# Swapping side chains on a nanobody against an MmcQ/YjbR protein

The target is a bacterial DNA-binding protein of the MmcQ/YjbR family. Its site combines a helical face, rich in leucine and arginine, with neighboring strands and loops that carry several acidic residues.

Target sequence: MARAGRCRCRPGRVQAGCRVSARGSPPLDRALVNLSTARRLALSLPDVTEEDHHGRPSFRVRGRIFATVPDQEHLNIFIEPMDVDGVVRLDPDVFAPVMWGQEVKGVRVHLPRASSVMVRDLLTAAWRRKAPKRGR

Starting nanobody: EVQLLESGGGLVQPGGSLRLSCAASGRTISRLYTAWFRQAPGKERELVSEILTETFTIYADSVKGRFTISRDNSKNTLYLQMNSLKPEDTAVYYCNALEKRRGGIVEYWGQGTLVTVSS

In silico complex, binder last:
């Protein structure tokens, strides 16, 4: 059984005081993400608020929406449309395009199958896209 | 500084009901993002229920239909109504609140209240 531990030794290296084992923190790609976790990731970004959007939560930076919650198991994240196909190809069971008519608006994430690292990265990218800049 | 004080835990028979309360002080509860968590012996702390917006609330699958989260802003208190209790609901229940700051969040936890469901 490859149970989680605290040793972070690099494979193939023997270091003083390091015990090489099959243990480690659970891989982030196996960590379950729920909406509560995703919400905390979004709210940790600067100037983010959570507000209602047509009966569903939305995450906004100074009023501009960068993510919405269609249901308890999914998150719509409005990254650059040109990046969406690449994200979907990483794992089509986790990511799907969000469409408005024929226009790609972002990526829908199936949270129970997503990693917290991917969700954080996507939220950060969408937030950065929508965040106002001082000189703008 | 925000302080959270849980009450209402106790011993109850299977099928019974309890209502947990979490009194907030230091900040108006309506300006906080509030939730209930629980931790059974030997298990990790898990989300029970969380209020996201006034019209959107989430529940763990194991408690849907039996538990109801609510809050009363005039009493600055968060509630968890627990009905049809089962032995597997035995846990320490924690109130949780997030306060949004300019650059992030500050998280607050209560000390917990024990709920025991047994024959």
């Amino acid at each position: 059984m490859a149970r989680a531990g605290r040793c972070r030794c690099r494979p193939g290296r023997v270091q003083a005081g390091c015990r090489v084992s099959a243990r480690g923190s659970p891989p982030l790609d196996r960590a379950l993400v729920n909406l509560s976790t995703a919400r905390r990731l979004a709210l940790s970004l600067p100037d983010v608020t959570e507000e209602d959007h047509h009966g569903r939560p939305s995450f906004r930076v100074r009023g501009r929406i960068f993510a919405t919650v269609p249901d308890q198991e999914h998150l719509n994240i409005f990254i650059e449309p040109m990046d969406v196909d690449g994200v979907v190809r990483l794992d089509p069971d986790v990511f799907a395009p969000v469409m408005w008519g024929q226009e790609v608006k972002g990526v829908r994430v199936h949270l129970p199958r997503a990693s917290s690292v991917m969700v954080r990265d996507l939220l950060t990218a969408a937030w950065r896209r929508k965040a106002p800049k001082r000189g703008r | 500084e925000v302080q959270l004080l849980e009450s209402g835990g106790g011993l109850v028979q299977p099928g019974g009901s309890l209502r947990l309360s979490c009194a907030a002080s230091g900040r108006t509860i309506s300006r906080l993002y509030t939730a209930w968590f629980r931790q059974a012996p030997g298990k990790e702390r898990e989300l029970v229920s969380e209020i996201l917006t006034e019209t959107f609330t989430i529940y763990a699958d194991s408690v849907k239909g039996r538990f109801t989260i609510s809050r009363d802003n005039s009493k600055n208190t968060l509630y968890l109504q627990m009905n049809s209790l089962k032995p597997e609901d035995t846990a320490v229940y924690y109130c949780n609140a997030l306060e949004k700051r300019r650059g992030g969040i500050v998280e607050y936890w209560g000390q917990g209240t024990l709920v025991t469901v047994s024959s």

Numbering runs sequentially along each chain, without an antibody scheme. All structures and binding changes here come from computer prediction, not measurement. Each variant is built on, and compared with, the best design so far: the incumbent.

## G103D

Q: Does G103D give the target a stronger partner than the starting nanobody?

A: Yes, a stronger one is predicted, and it becomes the incumbent. In CDR3, glycine and aspartate alike only graze the target's Ser44 and Pro46. Elsewhere, binder Lys100 gains packing on target Leu43, while framework Leu47 leaves target Ser36. These contacts offer no clear explanation.

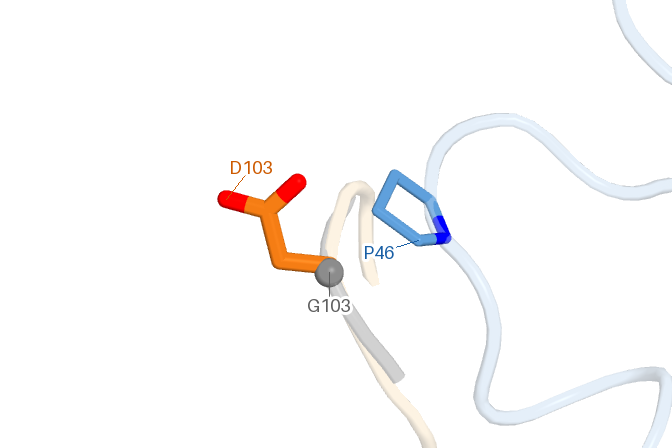
G103D near target Pro46, with the old side chain gray, the new one orange and target residues blue. In every panel, a dashed line is a polar contact in that particular model; the text follows the consensus of the predictions, so the two can differ.

## F56S+G104D

Q: True or false: F56S+G104D would outbind the incumbent.

A: False, it is predicted to fall far behind. Phe56 in CDR2 rests against the target's Arg56, Pro57, Val69 and Asp71, while Gly104 in CDR3 skims target Leu43 and Ser44. The variant cannot be placed reliably. Losing a broad aromatic surface could be responsible, but so could adding a charged side chain.

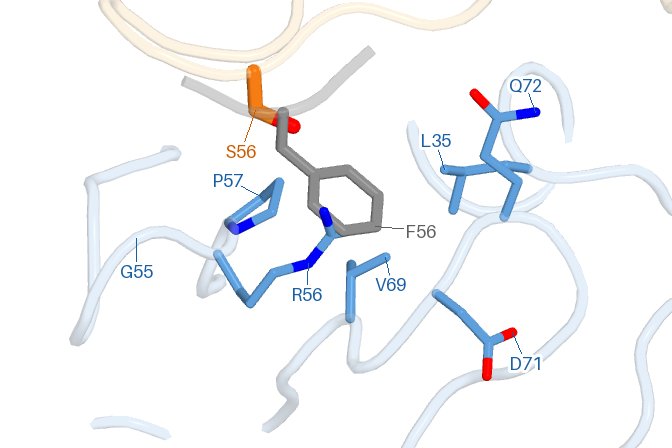
F56S among target Arg56, Pro57, Val69 and Asp71.

## Y33E+F56Y

Q: Imagine the incumbent with Y33E+F56Y. How would its affinity compare?

A: Far lower, by prediction, with no dependable pose. Tyr33 in CDR1 normally lies against the target's Arg39, Leu43 and Glu50. Glutamate removes that ring and could repel target Glu50, while tyrosine at binder position 56 adds a hydroxyl to a well-packed ring. Neither swap can be blamed alone.

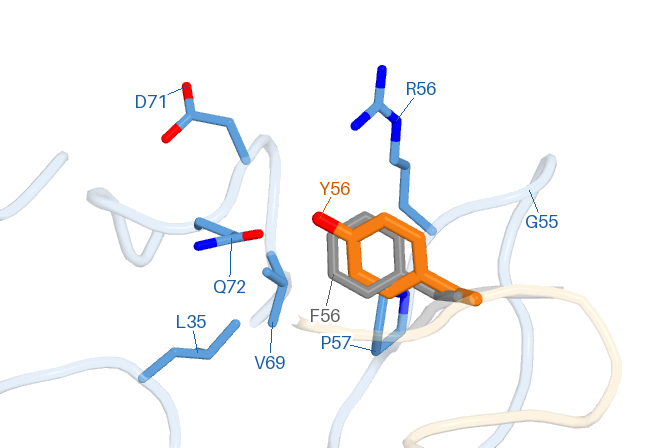
F56Y on the earlier pose, near target Arg56, Pro57, Val69 and Asp71.

## Y33I

Q: Could Y33I make a stronger partner than the incumbent?

A: No, a much weaker one is expected, and its placement is again uncertain. Isoleucine is hydrophobic but short and branched, so it probably cannot replace a flat ring spanning target Arg39, Leu43 and Glu50.

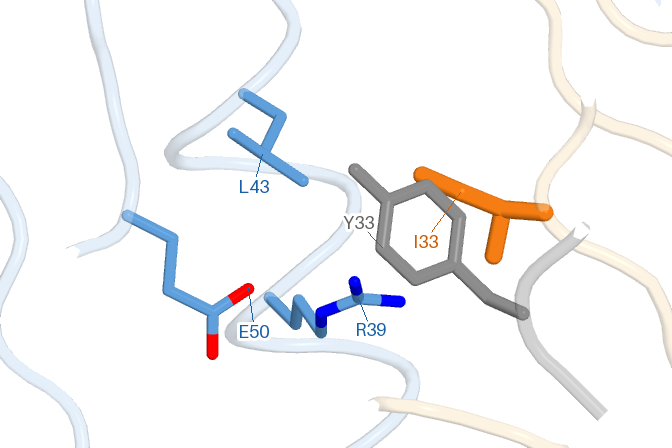
Y33I beside target Arg39, Leu43 and Glu50.

## L52F

Q: True or false: L52F would outperform the incumbent.

A: True, by a large predicted margin, and it takes over. In CDR2, Phe52 keeps leucine's packing on target Leu35, Arg39 and Pro57 but drops target Glu50. A broad ring may fit better against these nonpolar surfaces and the arginine's long side chain. Binder Thr55 also switches its hydrogen bond from target Asp52 to the backbone of target Gly55, and binder Leu47 returns to target Ser36.

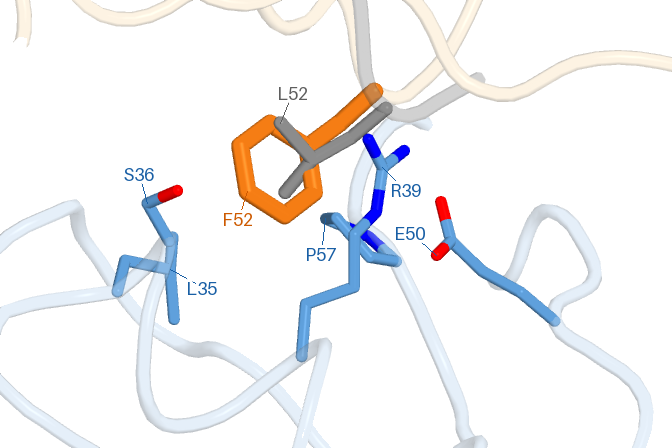
L52F with target Leu35, Arg39, Glu50 and Pro57.

## R102N

Q: Suppose the only difference from the incumbent is R102N. What happens to affinity?

A: Predicted affinity is roughly unchanged, so the swap is left behind. Arg102 in CDR3 packs against target Asp47 and forms both a salt bridge and a backbone-to-backbone hydrogen bond with it. Asparagine keeps only the backbone bond, suggesting that the salt bridge adds little.

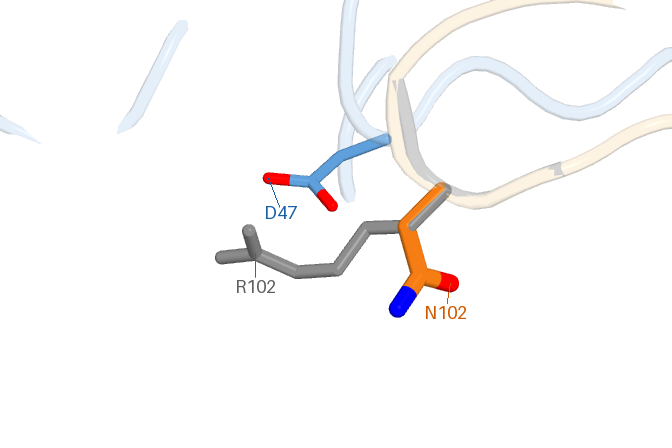
R102N beside target Asp47.

## L98M

Q: Does L98M offer the target a stronger partner?

A: No, an equivalent one in the prediction, and the incumbent stays. Leu98 in CDR3 contacts target Arg40, and flexible methionine also reaches target Arg39 and Leu43. Binder Glu107 gains packing on Arg40, while binder Glu50 loses its packing on Arg39. Wider contact does not guarantee a gain.

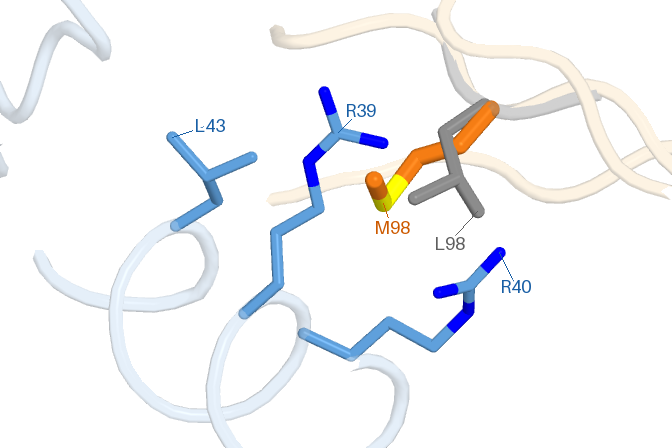
L98M against target Arg39, Arg40 and Leu43.

## I58Y

Q: True or false: I58Y would beat the incumbent at binding.

A: False, it is computed to underperform. Ile58 in CDR2 touches target Leu35 and Gln72, whereas tyrosine holds only Gln72. Binder Glu50 also loses a salt bridge to target Arg40. The compact aliphatic side chain seems the better fit beside Leu35.

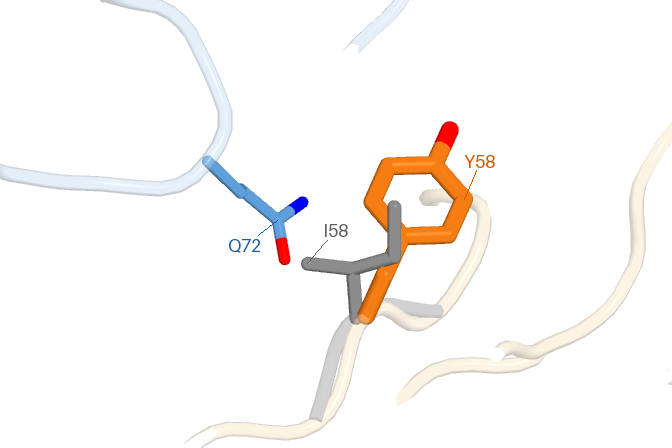
I58Y next to target Gln72.

## R102H

Q: Picture the incumbent carrying R102H. How does its affinity compare?

A: It is predicted to be comparable, so arginine stays. Like asparagine, histidine gives up the packing and salt bridge with target Asp47 but preserves the backbone hydrogen bond. That bond needs no particular side chain, which may explain both ties.

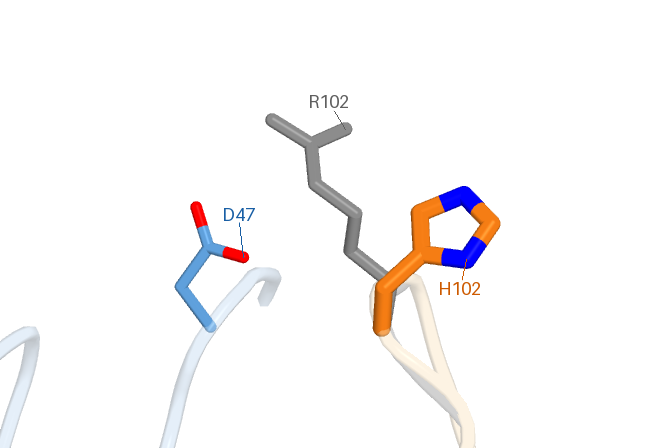
R102H beside target Asp47.

## K100L

Q: Would K100L give the target a stronger partner than the incumbent?

A: No, the modelled partner is far weaker. Lys100 in CDR3 hydrogen-bonds to the backbone of target Leu43 and Leu45 and packs against Leu43 and Val48. Leucine retains only the Leu43 packing. Binder Glu50, Thr55 and Arg102 also lose their links to target Arg40, Gly55 and Asp47, respectively. Lysine's amino group probably anchors the loop to carbonyls at the helix end, which leucine cannot do.

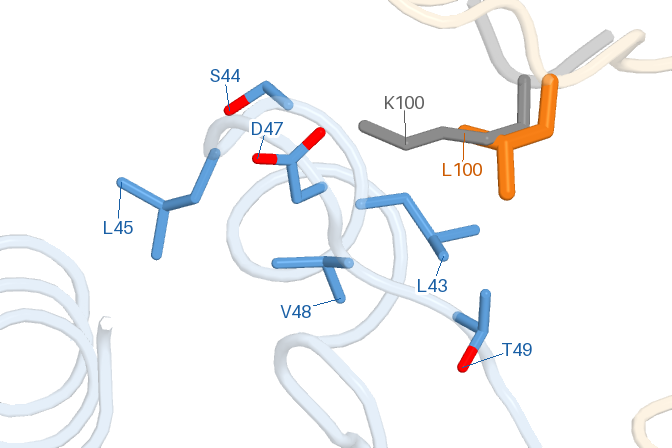
K100L near target Leu43, Leu45 and Val48.

## G104K+I105M

Q: True or false: G104K+I105M would outperform the incumbent.

A: False, predicted binding is weaker. Both swaps sit in CDR3. Lys104 finds no lasting contact where glycine brushed target Leu43 and Ser44. Met105 keeps isoleucine's contact with target Arg40 but loses Leu43. Thinner coverage of the helix may matter, though the swaps' effects cannot be separated.

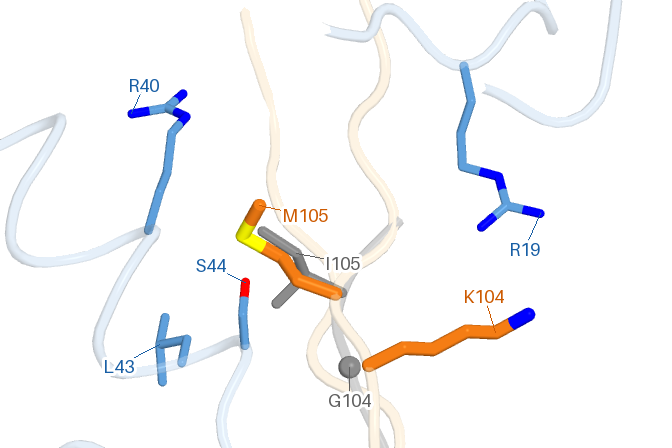
G104K+I105M near target Arg40, Leu43 and Ser44.

## I51V+Y108W

Q: Imagine adding I51V+Y108W to the incumbent. Where would affinity land?

A: At about the same predicted level, and neither swap is kept. CDR2 position 51 hydrogen-bonds to target Arg39 through its backbone, which valine does just as isoleucine did. At CDR3 position 108, neither ring touches the target consistently.

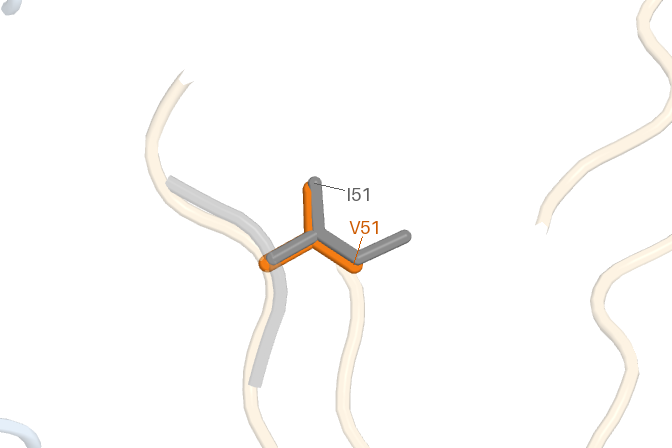
I51V, with no target residue close enough to draw.

## I105W

Q: Does I105W make a stronger partner for the target?

A: No, a far weaker one is predicted. Tryptophan keeps isoleucine's packing on target Arg40 and Leu43, adds Ser44, and hydrogen-bonds to Ser44 and the Arg40 backbone. But the pose shifts, and binder Leu47 and Glu50 stop packing on target Ser36. The bulky ring apparently wins local contacts at the expense of the overall fit.

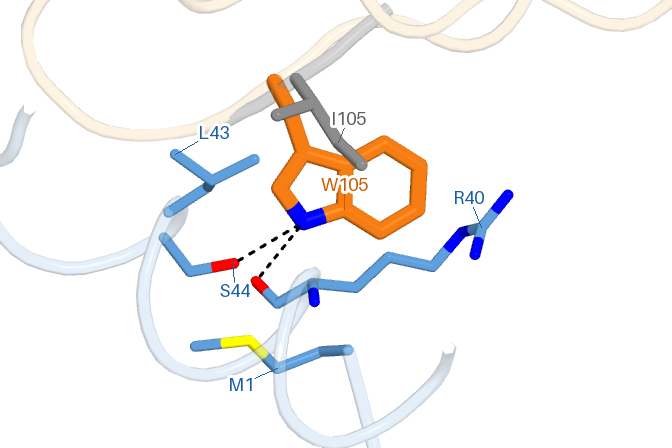
I105W with target Arg40, Leu43 and Ser44.

## T57S+L98F

Q: True or false: T57S+L98F would outbind the incumbent.

A: True, it is predicted to do better and becomes the incumbent. CDR2 position 57 has no steady target contact before or after. Phe98 extends leucine's reach from target Arg40 to Arg39 and Leu43. Binder Thr53 gains a hydrogen bond to the target's Gly55 backbone and packing on its Arg56, while binder Glu50 loses packing on Arg39.

Methionine at 98 reached the same residues and only tied. A rigid ring may suit the arginines better, but T57S could also contribute.

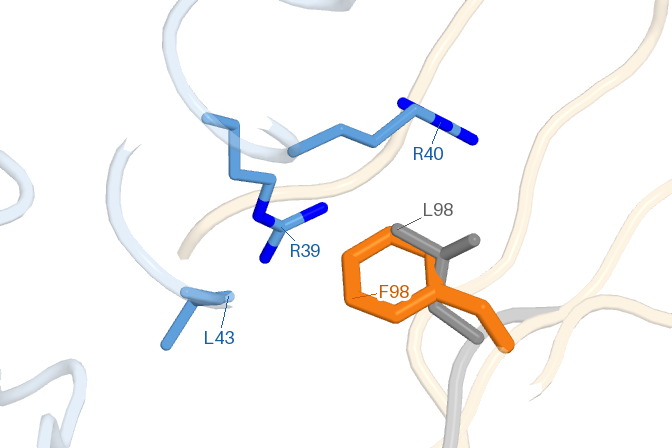
L98F against target Arg39, Arg40 and Leu43.

## Y33F

Q: Take a version differing from the incumbent only by Y33F. How would its affinity compare?

A: Computed affinity is much the same, so tyrosine stays. Phenylalanine preserves the packing on target Arg39, Leu43 and Glu50. Set beside the steep drop with isoleucine, this suggests the ring matters and the hydroxyl is optional.

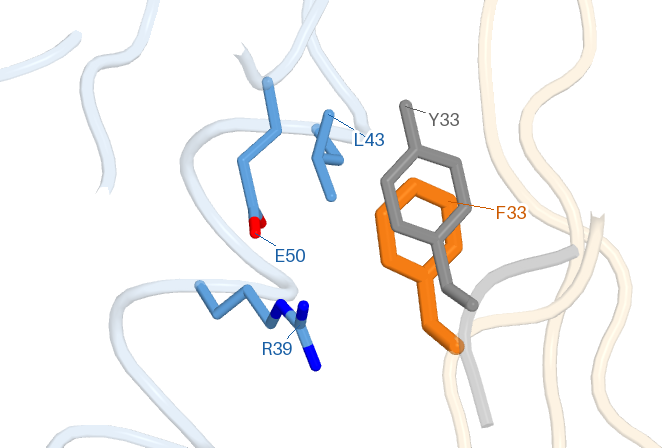
Y33F beside target Arg39, Leu43 and Glu50.

## What this target wants

The best design carries L52F+T57S+L98F+G103D. It has a confidently modelled interface and is predicted to bind far better than the start.

Final nanobody: EVQLLESGGGLVQPGGSLRLSCAASGRTISRLYTAWFRQAPGKERELVSEIFTETFSIYADSVKGRFTISRDNSKNTLYLQMNSLKPEDTAVYYCNAFEKRRDGIVEYWGQGTLVTVSS

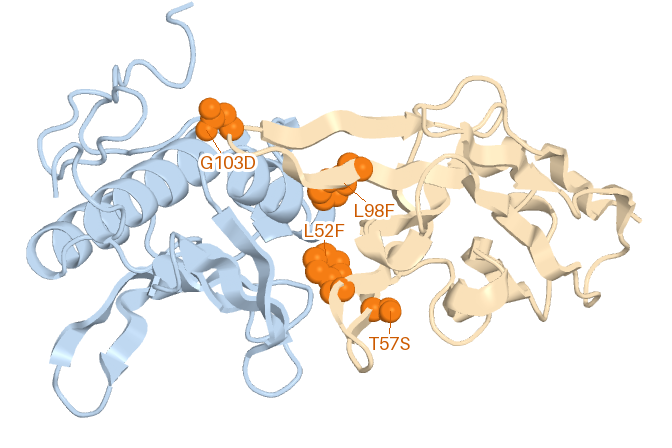
The final complex, with the target pale blue, the binder pale orange and changed side chains as orange spheres.

The predictions favor aromatic rings at binder positions 33 and 52, flanking target Arg39. Phe56 and Phe98 belong to the best design too, though neither is tested in isolation. Binder positions 58 and 105 appear to suit isoleucine, against target Leu35 and Leu43 respectively.

Among polar contacts, the predictions favor Lys100 bonding to the target's backbone. Binder Glu50, Asn96 and Glu107, never swapped, complement the target's Arg39 and Arg40. Aspartate is preferred to glycine at binder position 103, despite lying near target Asp47, while position 102 tolerates several side chains.

The predictions argue against removing the binder's ring at 33, replacing its Lys100 with leucine, or placing bulky rings at 58 or 105.